Our starting design is a helical minibinder of 74 residues, set against the surface loops of a dinitrogenase iron-molybdenum cofactor biosynthesis domain-containing protein from a Micrarchaeota archaeon. Every structure and outcome here is a model's prediction, plausible but not verified by measurement.

The target sequence is: MIEEYSFGRIVISGKEYSNDVILIGGKVYPEWWRRKGHFLSREDLGPILKAQIRTLIIGKGYNSVMRIGEDVREYCREKGIELIELGSREAVEKVNELMWGKRHATKDDADSAKPAKGIAAGIHLTC

The starting binder is: LSIKELEYLIKKNLEMNAYLSVVFAAVGEKEAIEAKRKGNLEIYDQYMFDEEMYEFYYHENRFLKEQLKKKRAQ

Structure prediction before any mutation:
């Protein structure tokens, strides 16, 4: 689960990441680079496009500046995916709630939790 | 470039992106397009420059982080 988040830094299941991440059913896809740094397009979803999910959580950055393209919104509508867009601190909390069943879990609880497979997230760590 | 030099440049580019993100919170793409439609080219031109600068620093940091990873692997 996500144990820490601050500007440009996230700790997931005991591992620290300094670049944006995608999460799918508890699996971390690090080094998430988009075509535009403050805009999310459908092609930027990467492995999410191949996953069977019911909920997509987008962390729009520390300052919530990242915008979500209409092509992403249309993709979610077509697939029946609930799109939840939040500032990245609130997005981290939502991911823990939906993917691991807890908003703020201890390290021990995180090690025992089984992640929900139908949840994915893209988290922008900076700006 | 040394590891220390790469780390410094990455930090400075991120600081510039953080500054520009505050600017975009005040004037975004929709507002800039509306300003152009109303004949205010100065606001539109400033937005286009700020967007270009943001993307420059963002992509430069992708490149620099790749170089840093390679340097650390040596």
């Amino acid at each position: 689960m996500i144990e820490e988040y601050s500007f440009g830094r996230i700790v997931i299941s005991g591992k620290e990441y300094s670049n944006d991440v995608i999460l799918i059913g508890g699996k971390v896809y690090p080094e998430w680079w988009r075509r535009k740094g403050h805009f999310l397009s459908r092609e930027d979803l990467g492995p999410i496009l191949k996953a069977q999910i019911r909920t997509l959580i987008i962390g729009k950055g520390y300052n919530s500046v990242m915008r979500i393209g209409e092509d992403v919104r249309e993709y979610c509508r077509e697939k029946g995916i609930e799109l939840i867009e939040l500032g990245s601190r609130e997005a981290v909390e939502k991911v823990n709630e939906l993917m691991w069943g807890k908003r703020h879990a201890t390290k021990d609880d995180a090690d025992s939790a089984k992640p929900a497979k139908g949840i994915a997230a893209g988290i922008h760590l900076t700006c | 470039l040394s590891i220390k030099e790469l780390e410094y440049l990455i930090k400075k580019n991120l600081e510039m992106n953080a500054y520009l993100s505050v600017v975009f919170a005040a004037v975004g793409e929709k507002e800039a397009i509306e300003a152009k439609r109303k004949g205010n080219l100065e606001i539109y031109d400033q937005y286009m420059f700020d967007e270009e600068m943001y993307e420059f620093y963002y992509h430069e940091n992708r490149f620099l982080k790749e170089q840093l990873k390679k340097k650390r692997a040596q």

The binder's first helix lays L14 against the target's F7 and T126, hydrogen bonds through S21 to the target's N63, and rests F24 on the target's H38 and V65. From the second helix, E29 forms a salt bridge with the target's R67. The third helix follows the target loop from W33 to H38, using E51, Y54, E55, Y58, H59, R62 and K65. Each mutant is made from the best design so far, the incumbent, and compared with it.

We begin with H to Q at position 59, where the histidine hydrogen bonds to the backbone of the target's R35. Predicted affinity is lower. Glutamine makes the same bond, so the contacts do not explain the loss, and histidine stays.

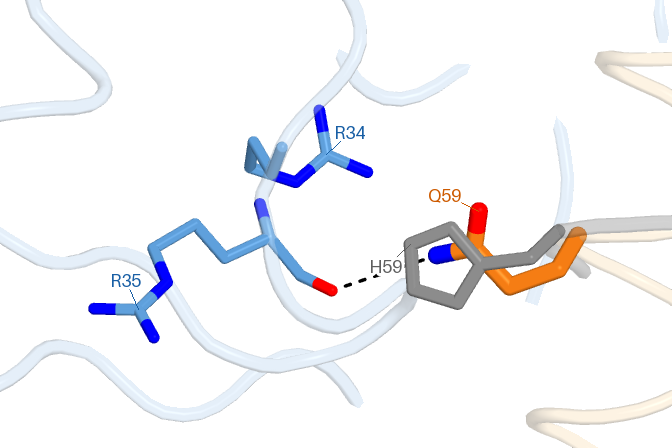
H to Q at position 59 beside the target's R34 and R35, with the old side chain gray, the new one orange and target residues blue. In every panel, a dashed line is a polar contact in that particular model; the description keeps to bonds found in a majority of the models.

Next comes R to N at position 62, whose arginine lies against the target's W33. This is predicted to diminish binding sharply. The model can no longer place the binder with confidence. Arginine can spread a long, positively charged side chain over a tryptophan ring, and asparagine probably lacks the reach and charge to replace it.

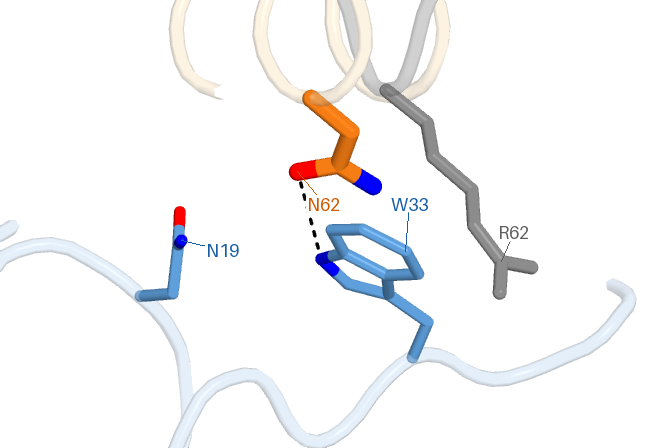
R to N at position 62, with the target's N19 and W33.

R to A at position 62 substitutes the same arginine on the target's W33. The mutant is a far poorer predicted binder, again without a reliable pose. A methyl group presumably leaves the ring uncovered, and the incumbent keeps its arginine.

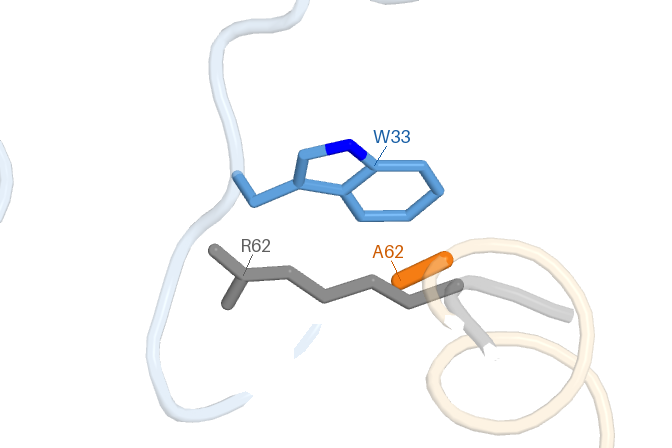
R to A at position 62, with the target's W33.

Now we pair A to M at position 18 with D to N at position 50. The alanine only grazes the target's F7 and C127, and the aspartate has no lasting contact with the target. Predicted affinity is higher, and both substitutions enter the incumbent. M18 packs against F7, while N50 still makes no steady contact and the binder's K65 lets go of the target's N19. Flexible, nonpolar methionine suits an aromatic ring, but removing a negative charge may also help, and we cannot divide the credit.

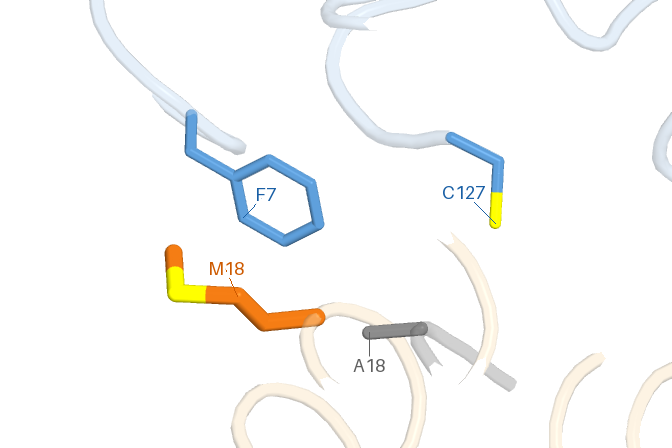
A to M at position 18, with the target's F7 and C127.

The next mutant combines M to Y at position 18 and R to L at position 62, residues that touch the target's F7 and W33 respectively. It is far inferior by the score. Both new side chains keep those partners, although the binder's Y58 loses W33, and hydrogen bonds appear from its Y54 to the target's H124 and from its K65 to the target's N19. Tyrosine may be too rigid here, or leucine a poor substitute for arginine.

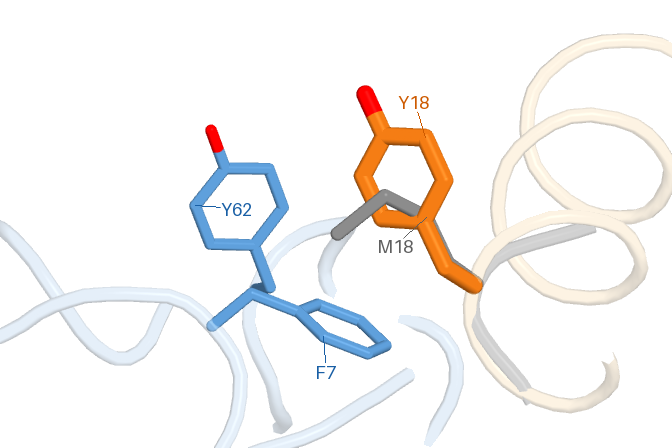
M to Y at position 18, with the target's F7 and Y62.

We then take L to M at position 14, where leucine meets the target's F7, together with R to I at position 62, over the target's W33. The pair is predicted to diminish binding. Both contacts survive, leaving no obvious cause. With the other substitutions at 62, this hints that W33 prefers arginine's length and charge to plain hydrophobic bulk, though methionine may share the blame.

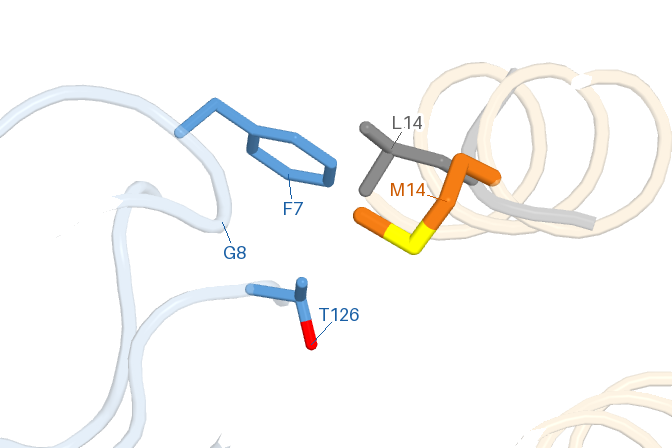
L to M at position 14, with the target's F7, G8 and T126.

E to K at position 29 reverses the charge of the glutamate that packs and forms a salt bridge with the target's R67. Predicted affinity is essentially unchanged, and the incumbent stands. Lysine still lies along R67, now putting like charges close together. The salt bridge therefore seems dispensable, perhaps because water screens charges here.

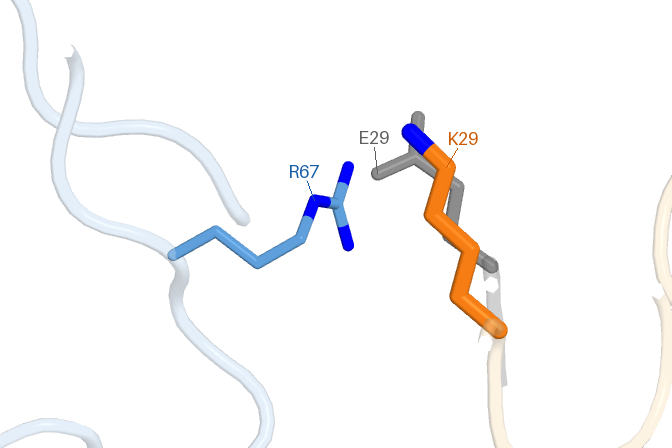
E to K at position 29, with the target's R67.

Back on the first helix, we have N to H at position 17, where asparagine touches the target's F7. This is predicted to boost binding, and H17 is carried forward. Histidine also packs on F7, plausibly offering the ring a broader, aromatic partner. Other contacts adjust: the binder's F24 takes over the target's C127 from S21, its Y54 hydrogen bonds to the target's H124, and its K65 touches the target's N19.

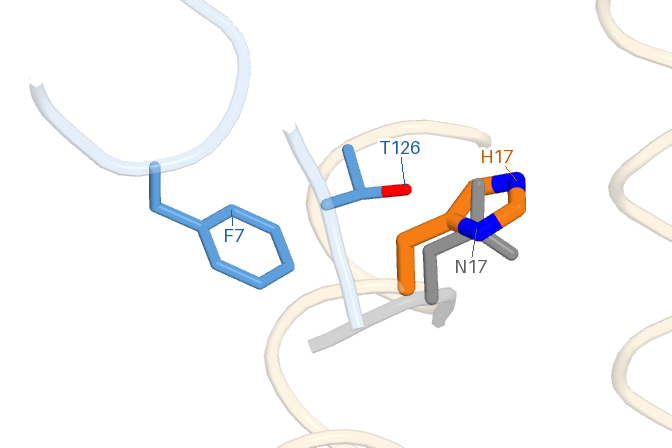
N to H at position 17, with the target's F7 and T126.

On the third helix, Y to W at position 54 comes with K to Y at position 65. The old tyrosine rests on the target's G37, H38 and C127 and hydrogen bonds to its H124; the lysine touches the target's N19 and bonds to the backbone of its S18. The result is a better predicted binder and our new incumbent. W54 packs against G37, H38, H124 and C127, and Y65 covers N19 and W33. Broader aromatic packing may outweigh the lost hydrogen bonds and the contacts that the binder's F24 and E55 give up at H38, though neither substitution is tested alone.

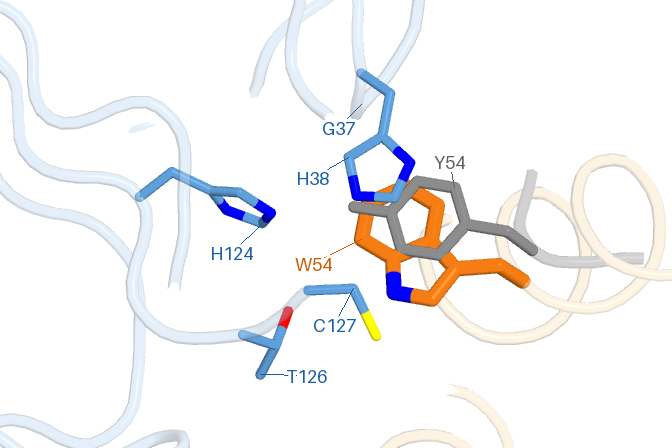
Y to W at position 54, with the target's G37, H38, H124, T126 and C127.

Consider L to A at position 14 with Y to H at position 65. The leucine sits on the target's F7, the tyrosine on its N19 and W33. Predicted affinity is much lower. A14 has no steady contact, and H65 keeps W33 but trades N19 for the target's E31. The binder's H17 also leaves F7, and its S21 stops hydrogen bonding to the target's N63, suggesting that the first helix has shifted.

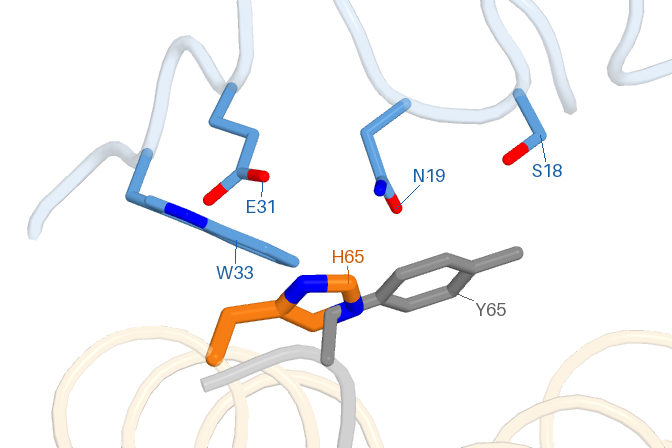
Y to H at position 65, with the target's S18, N19, E31 and W33.

L to N at position 14 changes only that leucine on the target's F7. By the score, it is greatly inferior. Asparagine finds no stable partner, and the binder's H17 and S21 again lose their hold on the target's F7 and N63. Since this now happens with one substitution, a sizeable nonpolar side chain at 14 probably helps seat the whole helix.

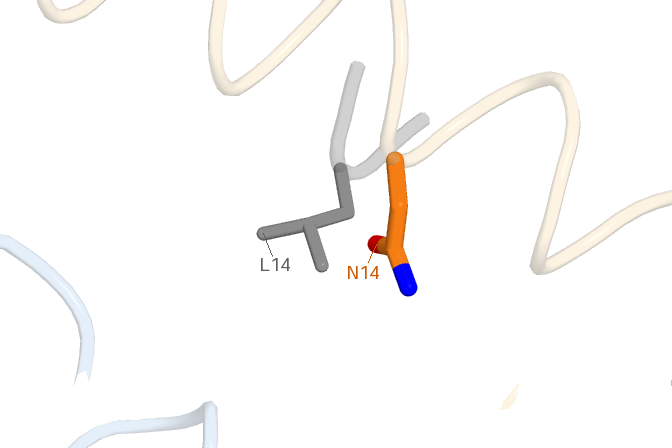
L to N at position 14, with the old binder laid onto the new pose and no target residue near enough to draw.

Here we have H to I at position 17 and E to Y at position 51. The histidine packs against the target's F7, while the glutamate lies on the target's H38 and hydrogen bonds to it. Together they are predicted to diminish binding severely. I17 only brushes the target's F7, T126 and C127, and Y51 makes no steady contact. The binder's S21 loses F7 and its bonds to the target's N63. Packing gained elsewhere apparently cannot compensate, and either substitution could be responsible.

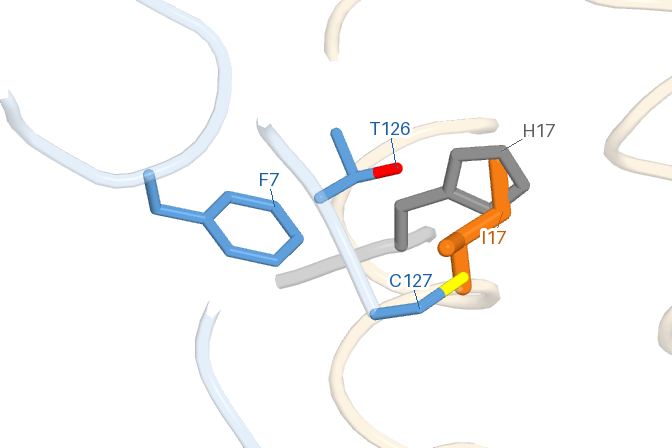
H to I at position 17, with the target's F7, T126 and C127.

Another mutant joins A to V at position 25, where alanine just reaches the target's N63, with E to S at position 51, the partner of the target's H38. It is a much poorer predicted binder, and its placement is uncertain. Valine might crowd N63, or serine might fall short of H38.

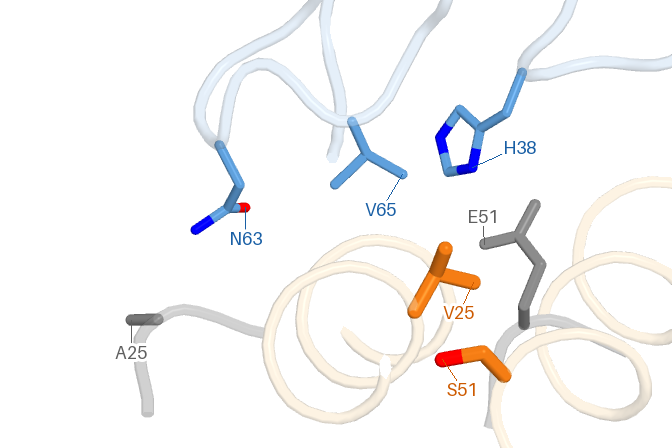
E to S at position 51 and A to V at position 25, laid onto the incumbent's pose, with the target's H38, N63 and V65.

Now take L to W at position 20 and Y to W at position 65. The leucine skims the target's C127, and the tyrosine covers its N19 and W33. Predicted affinity is lower. W20 finds no steady contact, while W65 keeps W33 and exchanges N19 for the target's S18. The binder's L14 and H17 both leave the target's F7, with H17 moving to its T126. The added bulk may be nudging the first helix out of place.

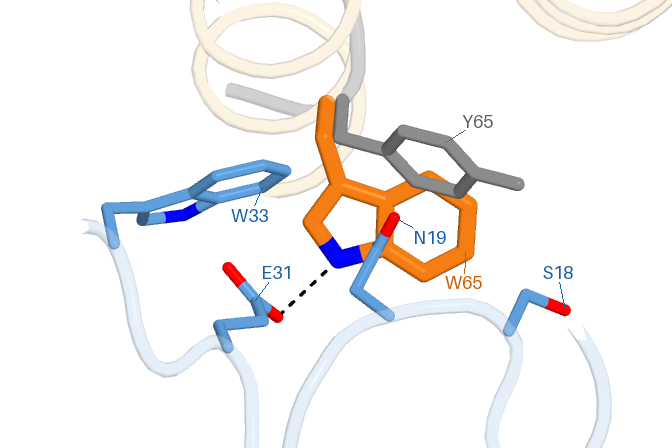
Y to W at position 65, with the target's S18, N19, E31 and W33.

We turn to L to E at position 14, on the target's F7, plus E to Y at position 55, where glutamate packs against the target's K36 and hydrogen bonds to the backbone of its G37. The mutant is far inferior by the score, and no convincing pose emerges. A charge beside F7 is likely unwelcome, and tyrosine may fit the loop badly, but their effects cannot be separated.

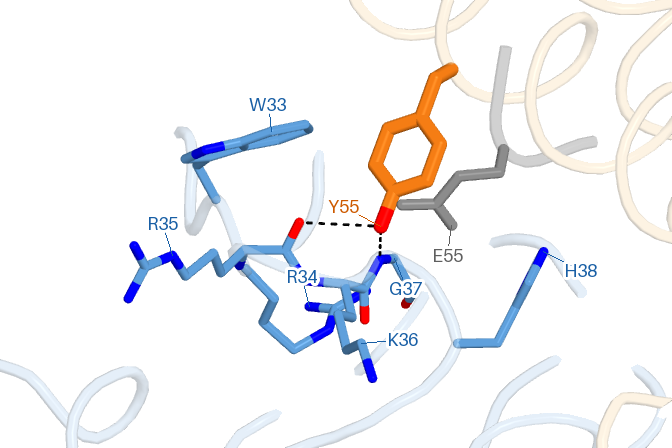
E to Y at position 55, with the target's loop from W33 to H38.

Y to E at position 65 substitutes just the tyrosine on the target's N19 and W33. Predicted affinity is far lower. Glutamate hardly reaches the target's S18 and N19 and misses W33, while the binder's S21 and F24 lose the target's N63. Giving up ring packing is a likely cost, and a negative charge near the target's E31 may add to it.

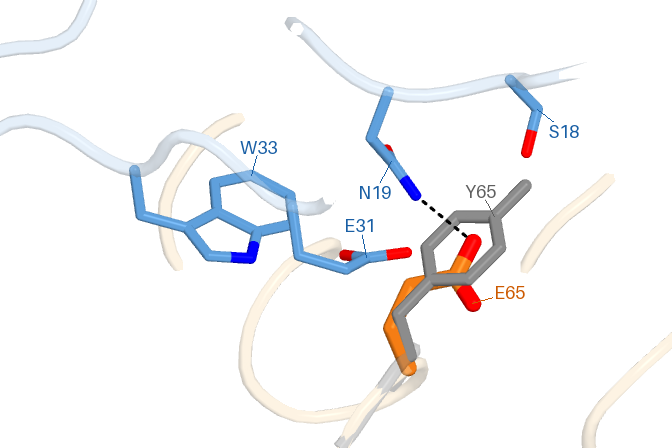
Y to E at position 65, with the target's S18, N19, E31 and W33.

E to S at position 51 now appears alone, replacing the glutamate that hydrogen bonds to the target's H38. It is predicted to diminish binding drastically, leaving no dependable pose. Serine is thus enough to account for the loss seen when it was paired with valine at 25. With the tyrosine result, this suggests that H38 needs glutamate's reach and carboxylate.

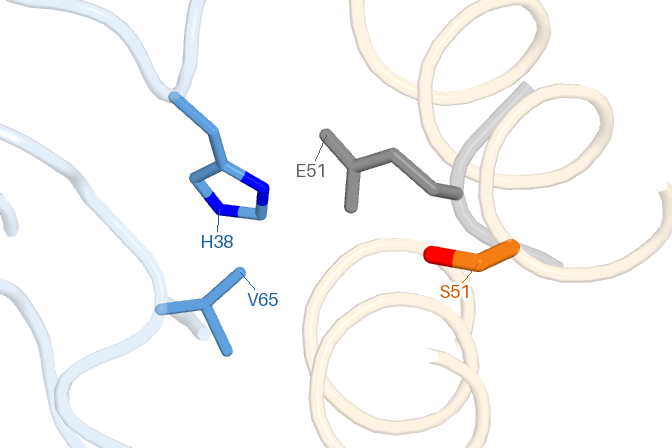
E to S at position 51, laid onto the incumbent's pose, with the target's H38 and V65.

Then there is E to R at position 29, at the salt bridge with the target's R67. This is a far poorer predicted binder, which the model cannot dock with confidence. Charge reversal alone is an inadequate explanation, because lysine was tolerated. Arginine's bulkier tip may be harder to fit beside R67, but there are no reliable contacts to confirm that.

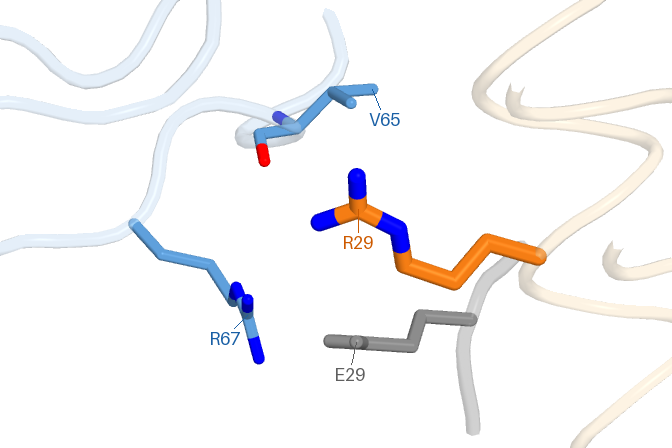
E to R at position 29, laid onto the incumbent's pose, with the target's V65 and R67.

The overall best design carries H17, M18, N50, W54 and Y65. Its predicted affinity is far higher than that of the start, and its interface is modelled with confidence.

Its sequence is: LSIKELEYLIKKNLEMHMYLSVVFAAVGEKEAIEAKRKGNLEIYDQYMFNEEMWEFYYHENRFLYEQLKKKRAQ

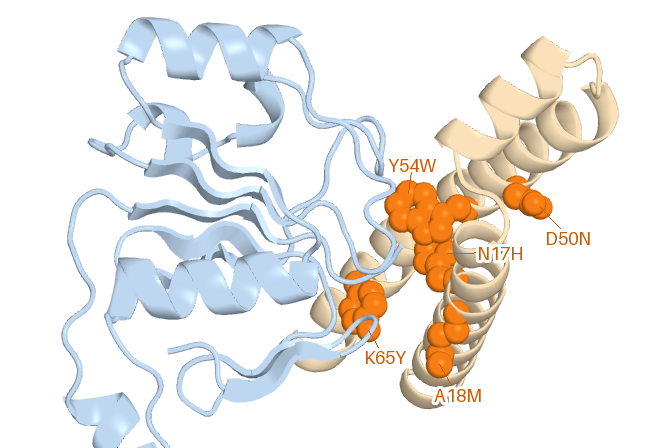
The whole final complex, with the target pale blue, the binder pale orange and side chains that differ from the start as orange spheres.

So what does this target want? The predictions favor surrounding its F7 with leucine at binder position 14, histidine at 17 and methionine at 18, while the binder's S21 and F24 engage the target's N63. Along the third helix, they favor glutamate at 51 for the target's H38, and tryptophan at 54 against its G37, H38, H124 and C127. The binder's E55, Y58 and H59 hydrogen bond to the loop's backbone, and the target's W33 is best served by arginine at 62 and tyrosine at 65, alongside the binder's Y58 and N61.

The predictions argue against small or polar replacements at 14, shortening 51 or 62, glutamine at 59, glutamate at 65, and arginine at 29, where glutamate and lysine do about equally well. Extra bulk is no general remedy: the favored designs place larger side chains against the target's rings while preserving the hydrogen bonds to its H38 and N63.